# Reading an Interface: A Two-Helix Binder on a Thioredoxin-Like Protein

The binder covers a largely nonpolar patch on its target, where a tryptophan, methionines, a phenylalanine and a proline lie close together and a few charged residues stand among them. The target is a thiol-disulfide isomerase or thioredoxin from Pseudomonadota, possibly one domain of a longer protein. Proteins of this family use a pair of nearby cysteines for redox chemistry, and the patch includes that region.

Every structure here was computed, and every gain, loss or neutral result is likewise a calculated estimate, not a measurement.

Target sequence: MRLLMLAFLAPALLLAGCDRQKETASQGAPKMESAAKDGEHFPTGRLDRSHAGTPAPKELFQDPDGAPASFSDFRGKPLLVNLWATWCGPCKVEMPSLDALAAREAGRVEVLALSQDMAGRDKVTAYFADNDFKQLEPFLDPELATMFALKVDTLPTTILYDAEGKEVWRMTGMEDWAAERAAKLLKEAEAG

Starting binder sequence: QKYEIFYEIFRRRYIQLERIEQDIRRKYPGNPNPRVRRQLKFLKEEKKELKKTLEILKEKIEAE

Predicted complex (target, then binder):
Amino acid sequence: MRLLMLAFLAPALLLAGCDRQKETASQGAPKMESAAKDGEHFPTGRLDRSHAGTPAPKELFQDPDGAPASFSDFRGKPLLVNLWATWCGPCKVEMPSLDALAAREAGRVEVLALSQDMAGRDKVTAYFADNDFKQLEPFLDPELATMFALKVDTLPTTILYDAEGKEVWRMTGMEDWAAERAAKLLKEAEAG
Amino acid sequence: QKYEIFYEIFRRRYIQLERIEQDIRRKYPGNPNPRVRRQLKFLKEEKKELKKTLEILKEKIEAE
């Protein structure tokens, strides 16, 4: 059965058709799957400041216990929102570095891992249990309300809000959140 | 319509994952090393979960 699938690889069809969108999204899927290898430095995502000053949306999502939550619950500190899903390979590659950043910035920056999984929380909580994250907690947006309000169509997407809930920038695609670039980017929420 | 928009987005992602799997199988034919086998298993699991998401979206579109 698997040998039959190899026979249909010939229609490399769309590679040409997707190039422009890959350039805009900057993170092409083939690179992401290759970068899933251990120890490989993955490329940085695309930084977008064009929404700076926009207030965080009011849509509700679920906290780790399944209770209603919103971005306004995090006012008073900078907030880094990571939109991800258990089916998103690139999201999983960056998650350990995001947890490391959350641990390092504890008390100064809130880090929100907001799953876009619609099939309920079991897969999300199993993923967190399997990875033994130190600071990240499984927040869920099973109705895709925040992803829609933010007009996000690519995962991962990570958005920095300042302490007043205004967007500073967003990152479309993977980032090494434990590295120096991420530390510098986070300071931009403190410049106000 | 929110659900129709995301159905199309995630459908395109599912197709992309199929293509990535096909590319890996073409590059590493036969019985690939354990690292590649883990990648293929991971992709298969991701496609399975994404297909569940697509089914949920289809149900929500039909309920509207």
């Amino acid at each position: 059965m698997r040998l039959l699938m190899l026979a249909f690889l010939a229609p490399a069809l769309l590679l040409a058709g997707c190039d422009r969108q890959k350039e805009t999204a900057s993170q092409g899927a083939p690179k992401m799957e290759s970068a899933a290898k251990d120890g490989e430095h993955f490329p940085t995502g695309r930084l977008d400041r064009s929404h700076a000053g926009t207030p965080a949306p009011k849509e509700l999502f679920q906290d780790p216990d399944g209770a209603p939550a919103s971005f306004s619950d995090f006012r008073g500190k900078p907030l880094l929102v990571n939109l991800w899903a258990t089916w998103c390979g690139p999201c999983k590659v960056e998650m350990p570095s995001l947890d490391a950043l959350a641990a390092r910035e504890a008390g100064r920056v809130e880090v929100l891992a907001l799953s876009q999984d619609m099939a309920g929380r079991d897969k999300v909580t199993a993923y967190f249990a399997d990875n033994d994250f130190k600071q990240l907690e499984p927040f869920l947006d099973p109705e895709l309300a925040t992803m829609f309000a933010l007009k996000v169509d690519t995962l991962p997407t990570t958005i920095l809000y300042d302490a007043e809930g205004k967007e500073v920038w967003r990152m479309t695609g993977m980032e090494d959140w434990a590295a120096e670039r991420a530390a510098k980017l986070l300071k931009e929420a403190e410049a106000g | 319509q929110k659900y129709e928009i995301f159905y199309e987005i995630f459908r395109r992602r599912y197709i992309q994952l199929e293509r990535i799997e096909q590319d890996i199988r073409r590059k590493y034919p036969g019985n690939p090393n354990p690292r590649v086998r883990r990648q293929l298993k991971f992709l298969k699991e991701e496609k399975k979960e994404l297909k569940k998401t697509l089914e949920i979206l289809k149900e929500k579109i039909e309920a509207e």

The binder is a minibinder of 64 residues, with two helices joined by a loop. In the starting model, F6 and F10 of helix 1 reached the target's L144 and M147, and F6 also touched F148. K2 and Y3, on the same helix, hydrogen-bonded at the target's E143. On helix 2, E46, E49 and L50 gathered around the target's W87, E49 paired its charge with K123, and T53, I56, L57 and K60 lay along M118. Both chains have a residue called F42, so each mention below says which is meant.

Replacements were tried on the best design so far, called the parent. A candidate predicted to bind better became the next parent; otherwise the parent stayed.

## 1. F10→Y/L57→F

Bottom line on F10→Y/L57→F: much poorer predicted binding. F10, on helix 1, had rested on the target's W87, L144 and M147, while L57, on helix 2, had touched M118. The model found no dependable placement for this candidate, so its new contacts cannot be read. One possible reason is that tyrosine brought a polar hydroxyl into a greasy pocket, but the two replacements were made together and neither can be blamed alone. The parent was kept.

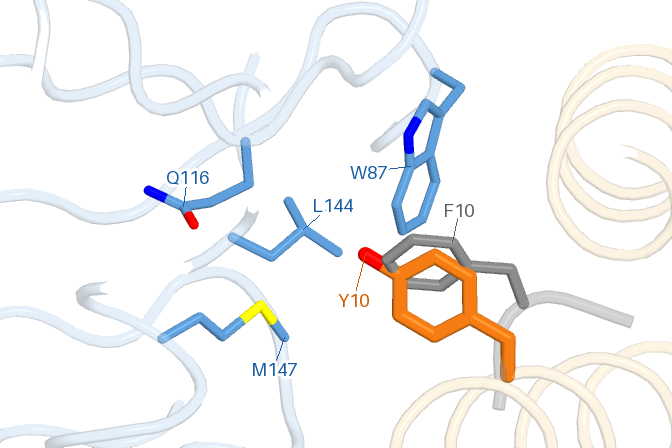
Close-up of F10→Y, with the old side chain gray, the new one orange and the target's W87, Q116, L144 and M147 blue. Dashes in these pictures mark polar contacts in a single prediction; the discussion ignores those that don't recur across predictions.

## 2. Y3→W

With Y3→W, the binder was predicted to hold the target more firmly. Y3, near the start of helix 1, had touched the target's M118 and hydrogen-bonded to E143. W3 gave up that hydrogen bond but lay against both residues, in a noticeably different pose. Tryptophan's larger aromatic surface probably made up for the lost polar contact. This replacement was carried forward, and the candidate became the parent.

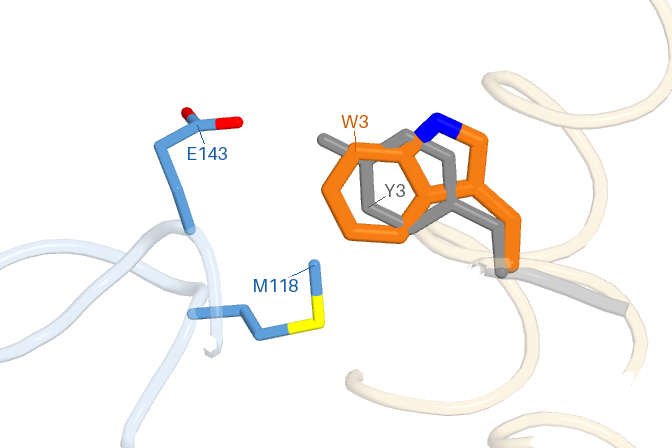
Close-up of Y3→W beside the target's M118 and E143, with the old binder laid onto the new pose.

## 3. L43→R/E49→D

For L43→R/E49→D, predicted binding to the target was lower. Both positions are on helix 2. Residue 43 had no lasting contact with the target either before or after. At position 49, aspartate kept the salt bridge with the target's K123 but no longer reached W87, which the glutamate had also touched. Aspartate's shorter side chain may account for that lost contact, though the pose also shifted and the pair cannot be separated. The parent was kept.

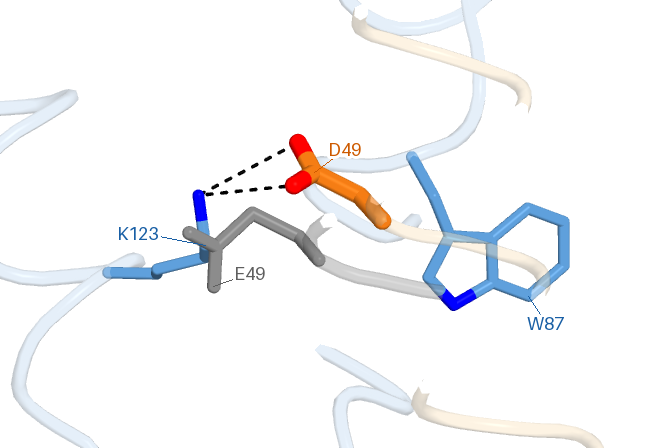
Close-up of E49→D beside the target's W87 and K123.

## 4. E46→Y

The binder with E46→Y was expected to bind the target far less avidly than the parent. E46, on helix 2, had lain against the target's W87 and C88 and hydrogen-bonded to the backbone of G89. Y46 kept the first two contacts and added P90, but the hydrogen bond was gone. The pose shifted too: F10 lost L144, E49 no longer lay along K123, and T53 lost M118. These losses elsewhere probably outweighed the one new contact. The parent was kept.

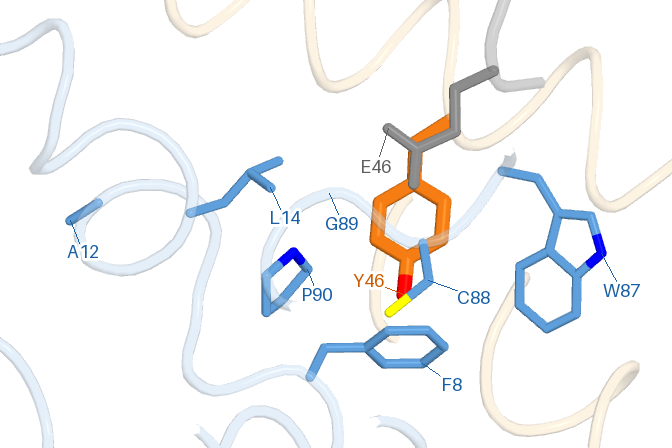
Close-up of E46→Y, with the target's F8, A12, L14, W87, C88, G89 and P90 drawn.

## 5. E49→R

Bottom line on E49→R: much poorer predicted binding. E49 had touched the target's W87 and formed a salt bridge with K123. R49 still lay along K123, but its positive charge now sat near two others, K92 and K123, and the contact with W87 was lost. Swapping an attraction for a repulsion is the likeliest reason for the large predicted loss. The parent was kept.

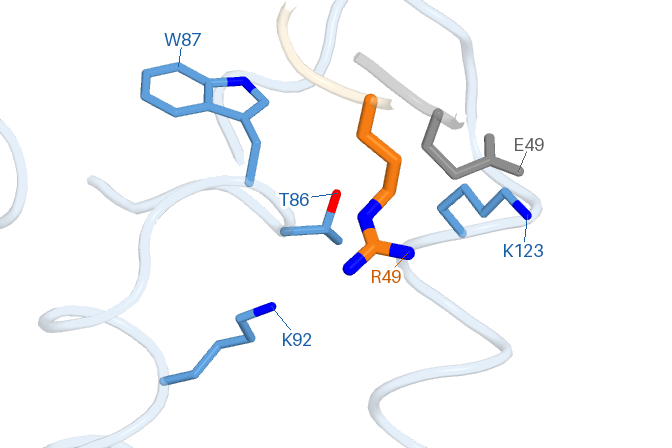
Close-up of E49→R, with the target's T86, W87, K92 and K123 drawn.

## 6. R35→E/T53→V

With R35→E/T53→V, the binder was predicted to hold the target more firmly. R35, early in helix 2, had made only marginal contact with the target's D19, and E35 made no lasting contact. Farther along the helix, T53 had hydrogen-bonded to W87 and touched M118, whereas V53 simply lay against W87. The pose shifted: W3 gained L144, while F10 lost L144, E46 lost W87 and E49 no longer lay along K123. Nonpolar valine may suit the face of W87, but the contacts do not clearly explain the gain, and the two replacements came together. Both were carried forward in the new parent.

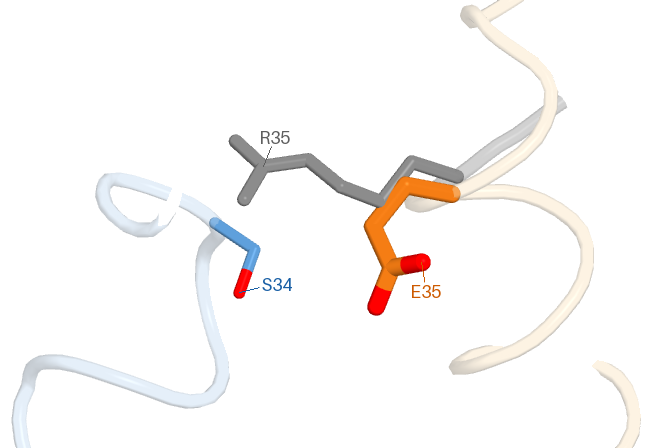
Close-up of R35→E near the target's S34, with the old binder laid onto the new pose.

## 7. E46→Y

For E46→Y, tried now on the new parent, predicted binding to the target was higher. In this parent, E46 had only its hydrogen bond to the backbone of G89. Y46 gave that up and lay against the target's F42, W87, C88 and P90, and the binder's own F42 gained contact with P90. An aromatic ring plausibly suits this largely nonpolar surface better than a charged side chain does. The same replacement had failed in the earlier parent, so its value appears to depend on the surrounding pose. It was carried forward, making this candidate the parent.

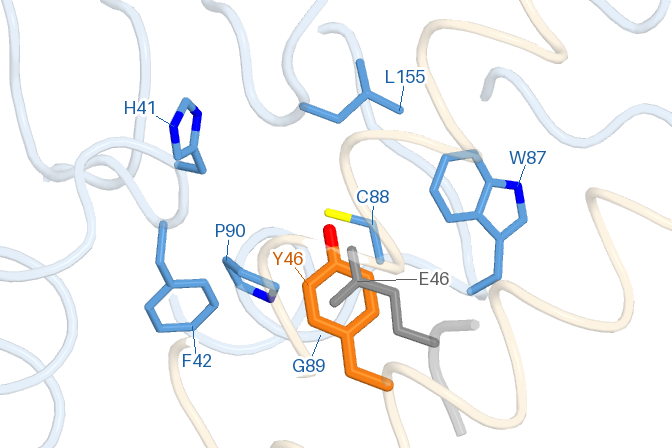
Close-up of E46→Y, with the target's H41, F42, W87, C88, G89, P90 and L155 drawn.

## 8. F10→N

The binder with F10→N was expected to bind the target far less avidly than the parent. F10 now rested on the target's W87 and M147. With asparagine there, no reliable pose emerged, so there are no new contacts to compare. A small polar side chain is a poor substitute for an aromatic ring between two nonpolar residues, which probably explains the result. The parent was kept.

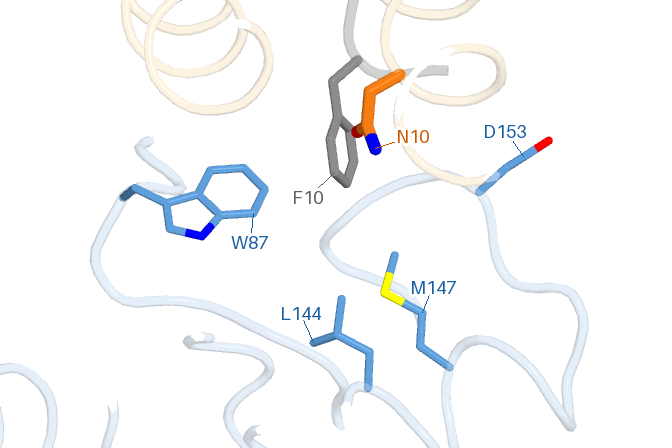
Close-up of F10→N, with the target's W87, L144, M147 and D153 drawn.

## 9. F6→W/K27→A

Bottom line on F6→W/K27→A: much poorer predicted binding. W6 touched the same target residues as F6 had, L144, M147 and F148. Residue 27, near the end of helix 1, had no lasting contact before or after. The changes came around them: K2 lost its hydrogen bond to the backbone of E143 and its contact with F148, and W3 lost L144, although F10 gained L144. The bulkier tryptophan may have pushed its neighbors out of place, but the paired replacements leave this unproven. The parent was kept.

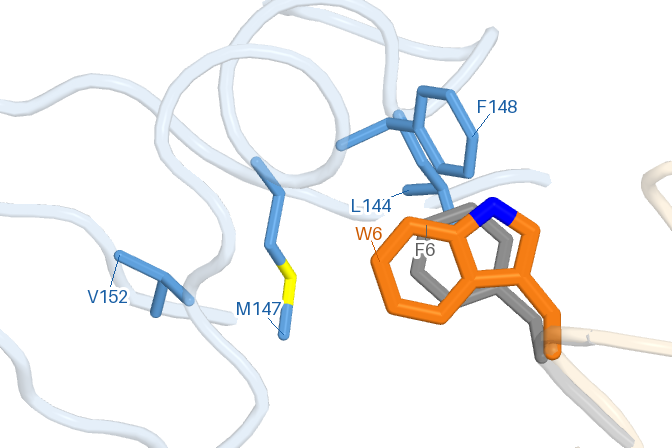
Close-up of F6→W beside the target's L144, M147, F148 and V152, with the old binder laid onto the new pose.

## 10. R13→Q

With R13→Q, the binder was predicted to hold the target about as firmly. R13, on helix 1, had only grazed the target's F42 and P43, and Q13 made no lasting contact. In the shifted pose, R38 reached P30, and the binder's F42 reached A29 and P30. The original contact was so slight that there was probably little to lose. The parent was kept.

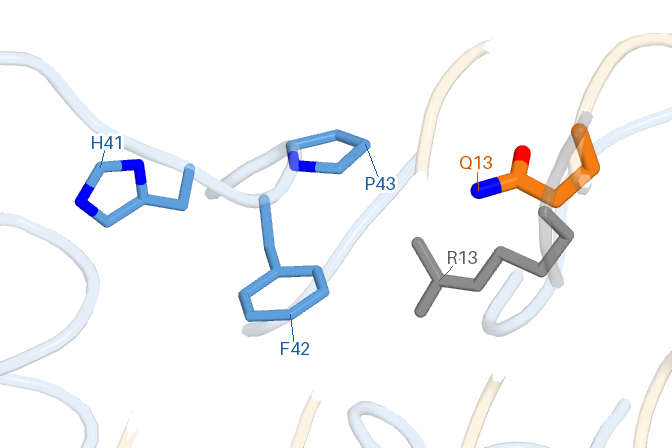
Close-up of R13→Q, with the target's H41, F42 and P43 drawn.

## 11. E35→R

For E35→R, predicted binding to the target was steady. This restored the starting residue at position 35 while leaving the rest of the parent intact. E35 had only brushed the target's A29, P30 and M32, and R35 held on to none of them. Even a reversal of charge seemed to matter little here, probably because the side chain was barely engaged. The parent was kept.

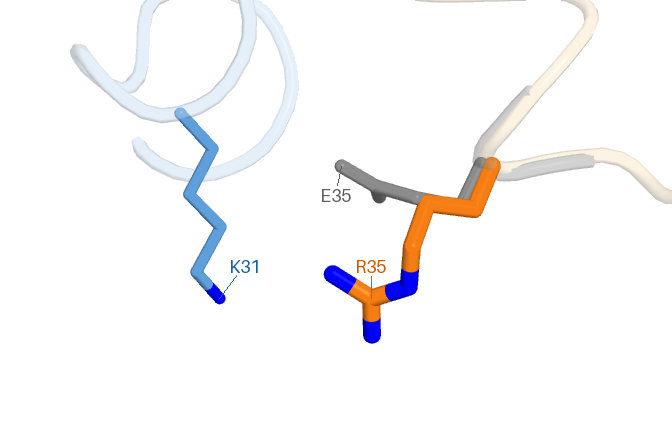
Close-up of E35→R near the target's K31, with the old binder laid onto the new pose.

## 12. R13→Q/N33→S

The binder with R13→Q/N33→S was expected to bind the target about as avidly as the parent. R13 had made slight contact with the target's F42 and P43, and N33, in the loop, with G28 and A29. Neither new side chain kept a lasting contact, and the pose shifted. Both sites seem to lie at the fringe of the interface, where smaller or uncharged side chains cost little. The parent was kept.

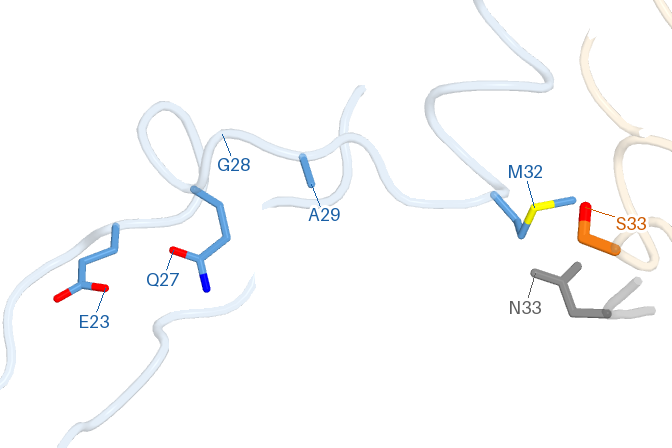
Close-up of N33→S, with the target's E23, Q27, G28, A29 and M32 drawn.

## 13. I9→Y/R13→Y

Bottom line on I9→Y/R13→Y: much poorer predicted binding. Y9 still touched the target's D153, as I9 had. Y13 left the neighborhood of F42 and P43 and lay against L3 and L6 instead. The pose shifted, and the binder's F42 lost P90. That one lost contact hardly accounts for so large a drop, and the pair does not show which tyrosine did the harm. The parent was kept.

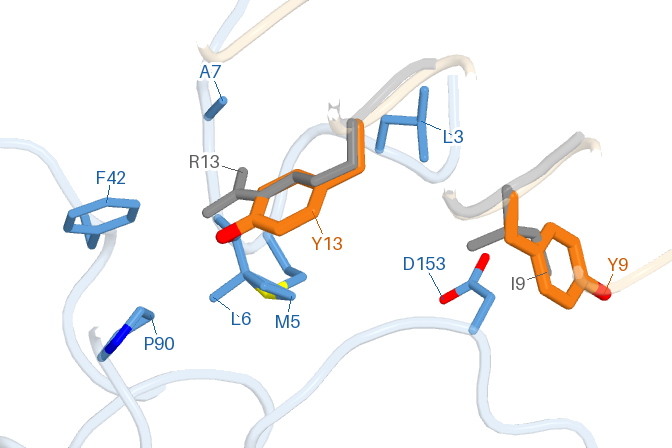
Close-up of R13→Y and I9→Y, with the target's L3, M5, L6, A7, F42, P90 and D153 drawn and the old binder laid onto the new pose.

## 14. K2→Q/F10→L

With K2→Q/F10→L, the binder was predicted to hold the target far less firmly. K2 had formed a salt bridge with the target's E143, hydrogen-bonded to its backbone and touched F148; Q2 kept only F148. L10 kept W87 but lost M147. New contacts from W3 to F148 and from Y46 to G89 did not rescue the prediction. Glutamine has no charge to pair with E143, which may be part of the cause, but the shares of the two replacements are unknown. The parent was kept.

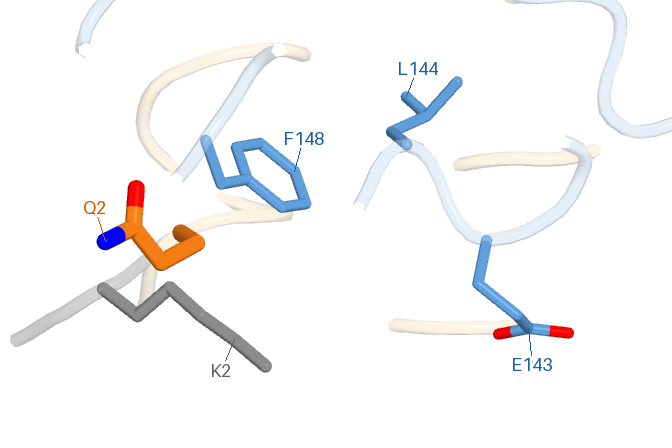
Close-up of K2→Q, with the target's E143, L144 and F148 drawn.

## 15. F6→A

For F6→A, predicted binding to the target was lower. F6 had spanned L144, M147 and F148, while A6 touched only F148. Elsewhere, I56 lost M118 as the pose shifted. Alanine is probably too small to fill the space that the aromatic ring had occupied. The parent was kept.

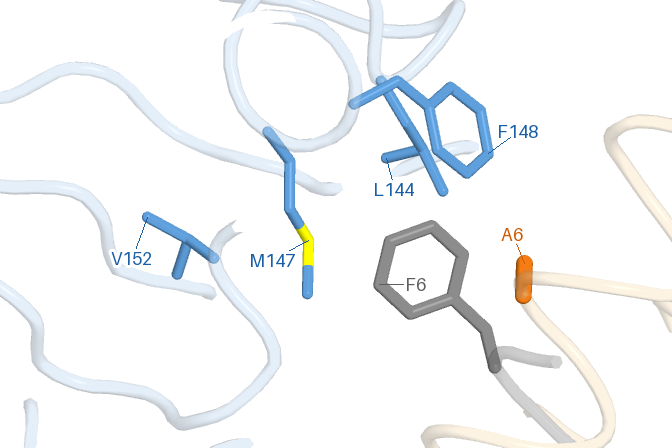
Close-up of F6→A, with the target's L144, M147, F148 and V152 drawn.

## 16. K2→S

The binder with K2→S was expected to bind the target far less avidly than the parent. S2 had no lasting contact, so the salt bridge and hydrogen bond at E143 and the contact with F148 all disappeared. The shifted pose also cost the binder's F42 its contact with V93 and E49 its salt bridge with K123, though K52 moved away from the like charge of K123. Serine is short and uncharged, so it probably could not replace what lysine had supplied. The parent was kept.

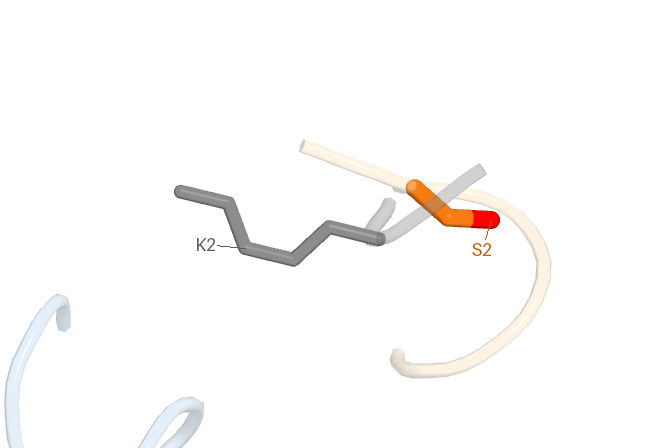
Close-up of K2→S, with the old binder laid onto the new pose and no target residue close enough to be drawn.

## 17. F6→D

Bottom line on F6→D: much poorer predicted binding. F6 had rested on the target's L144, M147 and F148. With aspartate there, the model gave no trustworthy placement, so the new contacts are unknown. A negative charge is badly suited to a cluster of nonpolar side chains, which is the likely reason. The parent was kept.

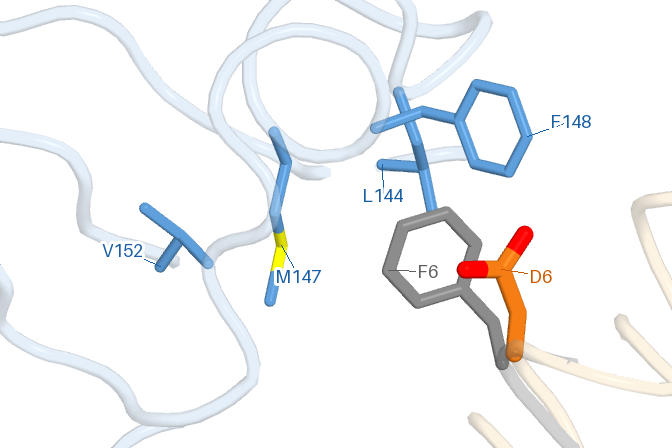
Close-up of F6→D beside the target's L144, M147, F148 and V152, with the candidate laid onto the parent's pose.

## 18. L17→I

With L17→I, the binder was predicted to hold the target about as firmly. L17, on helix 1, had only grazed the target's F42, while I17 lay against it. The binder's own F42 also gained contact with D38 and G39. The two side chains are alike in size and polarity, which fits the neutral result, and the extra contacts brought no predicted benefit. The parent was kept.

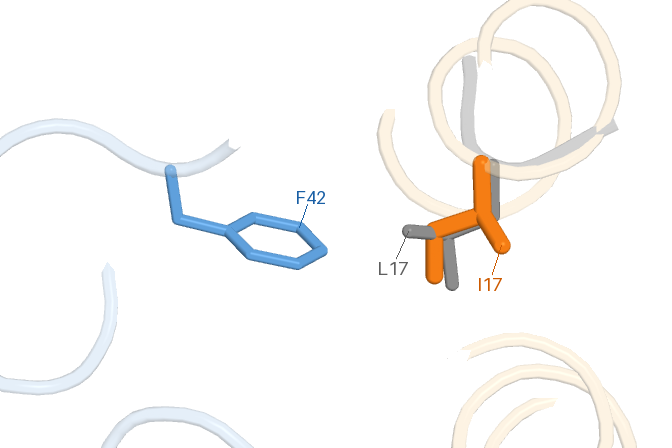
Close-up of L17→I beside the target's F42, with the old binder laid onto the new pose.

## The final design

The best design was therefore the candidate from the seventh trial, which carried Y3→W, R35→E, T53→V and E46→Y. Its predicted binding was far better than that of the starting binder, and its modelled interface was confident.

Final binder sequence: QKWEIFYEIFRRRYIQLERIEQDIRRKYPGNPNPEVRRQLKFLKEYKKELKKVLEILKEKIEAE

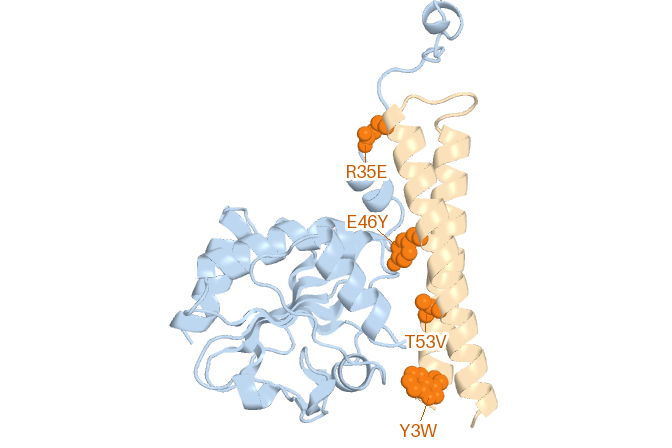
The whole final complex, with the target pale blue, the binder pale orange and the side chains that differ from the start shown as orange spheres.

## What this target wants from a binder

The predictions favor a nonpolar, largely aromatic core with well-placed charges around it. On helix 1, they favor phenylalanine at position 6, against L144, M147 and F148. Alanine and aspartate were each predicted to be worse there; tryptophan also did badly, but alongside a second replacement. Phenylalanine is favored at position 10 as well, against W87 and M147. Asparagine alone was predicted to be much worse, while tyrosine and leucine failed only in pairs. Tryptophan at position 3 is favored over tyrosine, beside M118, E143 and L144.

Charge matters at two places. A lysine at position 2 suits E143, and losing it to serine was costly in the predictions. A glutamate at position 49 suits K123 and also reaches W87. Arginine there should be avoided, and the shorter aspartate looks doubtful, although it was tested only with another replacement.

On helix 2, tyrosine at position 46 is favored against F42, W87, C88 and P90 of the target, but only in the later pose; the same replacement failed earlier. Valine at position 53 may help against W87. It arrived with R35→E, and position 35 later tolerated a return to arginine, which hints that valine mattered more without proving it.

Positions 13, 17 and 35 look more forgiving, as does position 33, tested only in a pair. Forgiving does not mean unrestricted: tyrosines at positions 9 and 13 together were predicted to be much worse. Overall, the predictions advise against polar or charged side chains in the pocket filled by F6 and F10, against positive charge near K92 and K123, and against judging a replacement apart from the pose around it.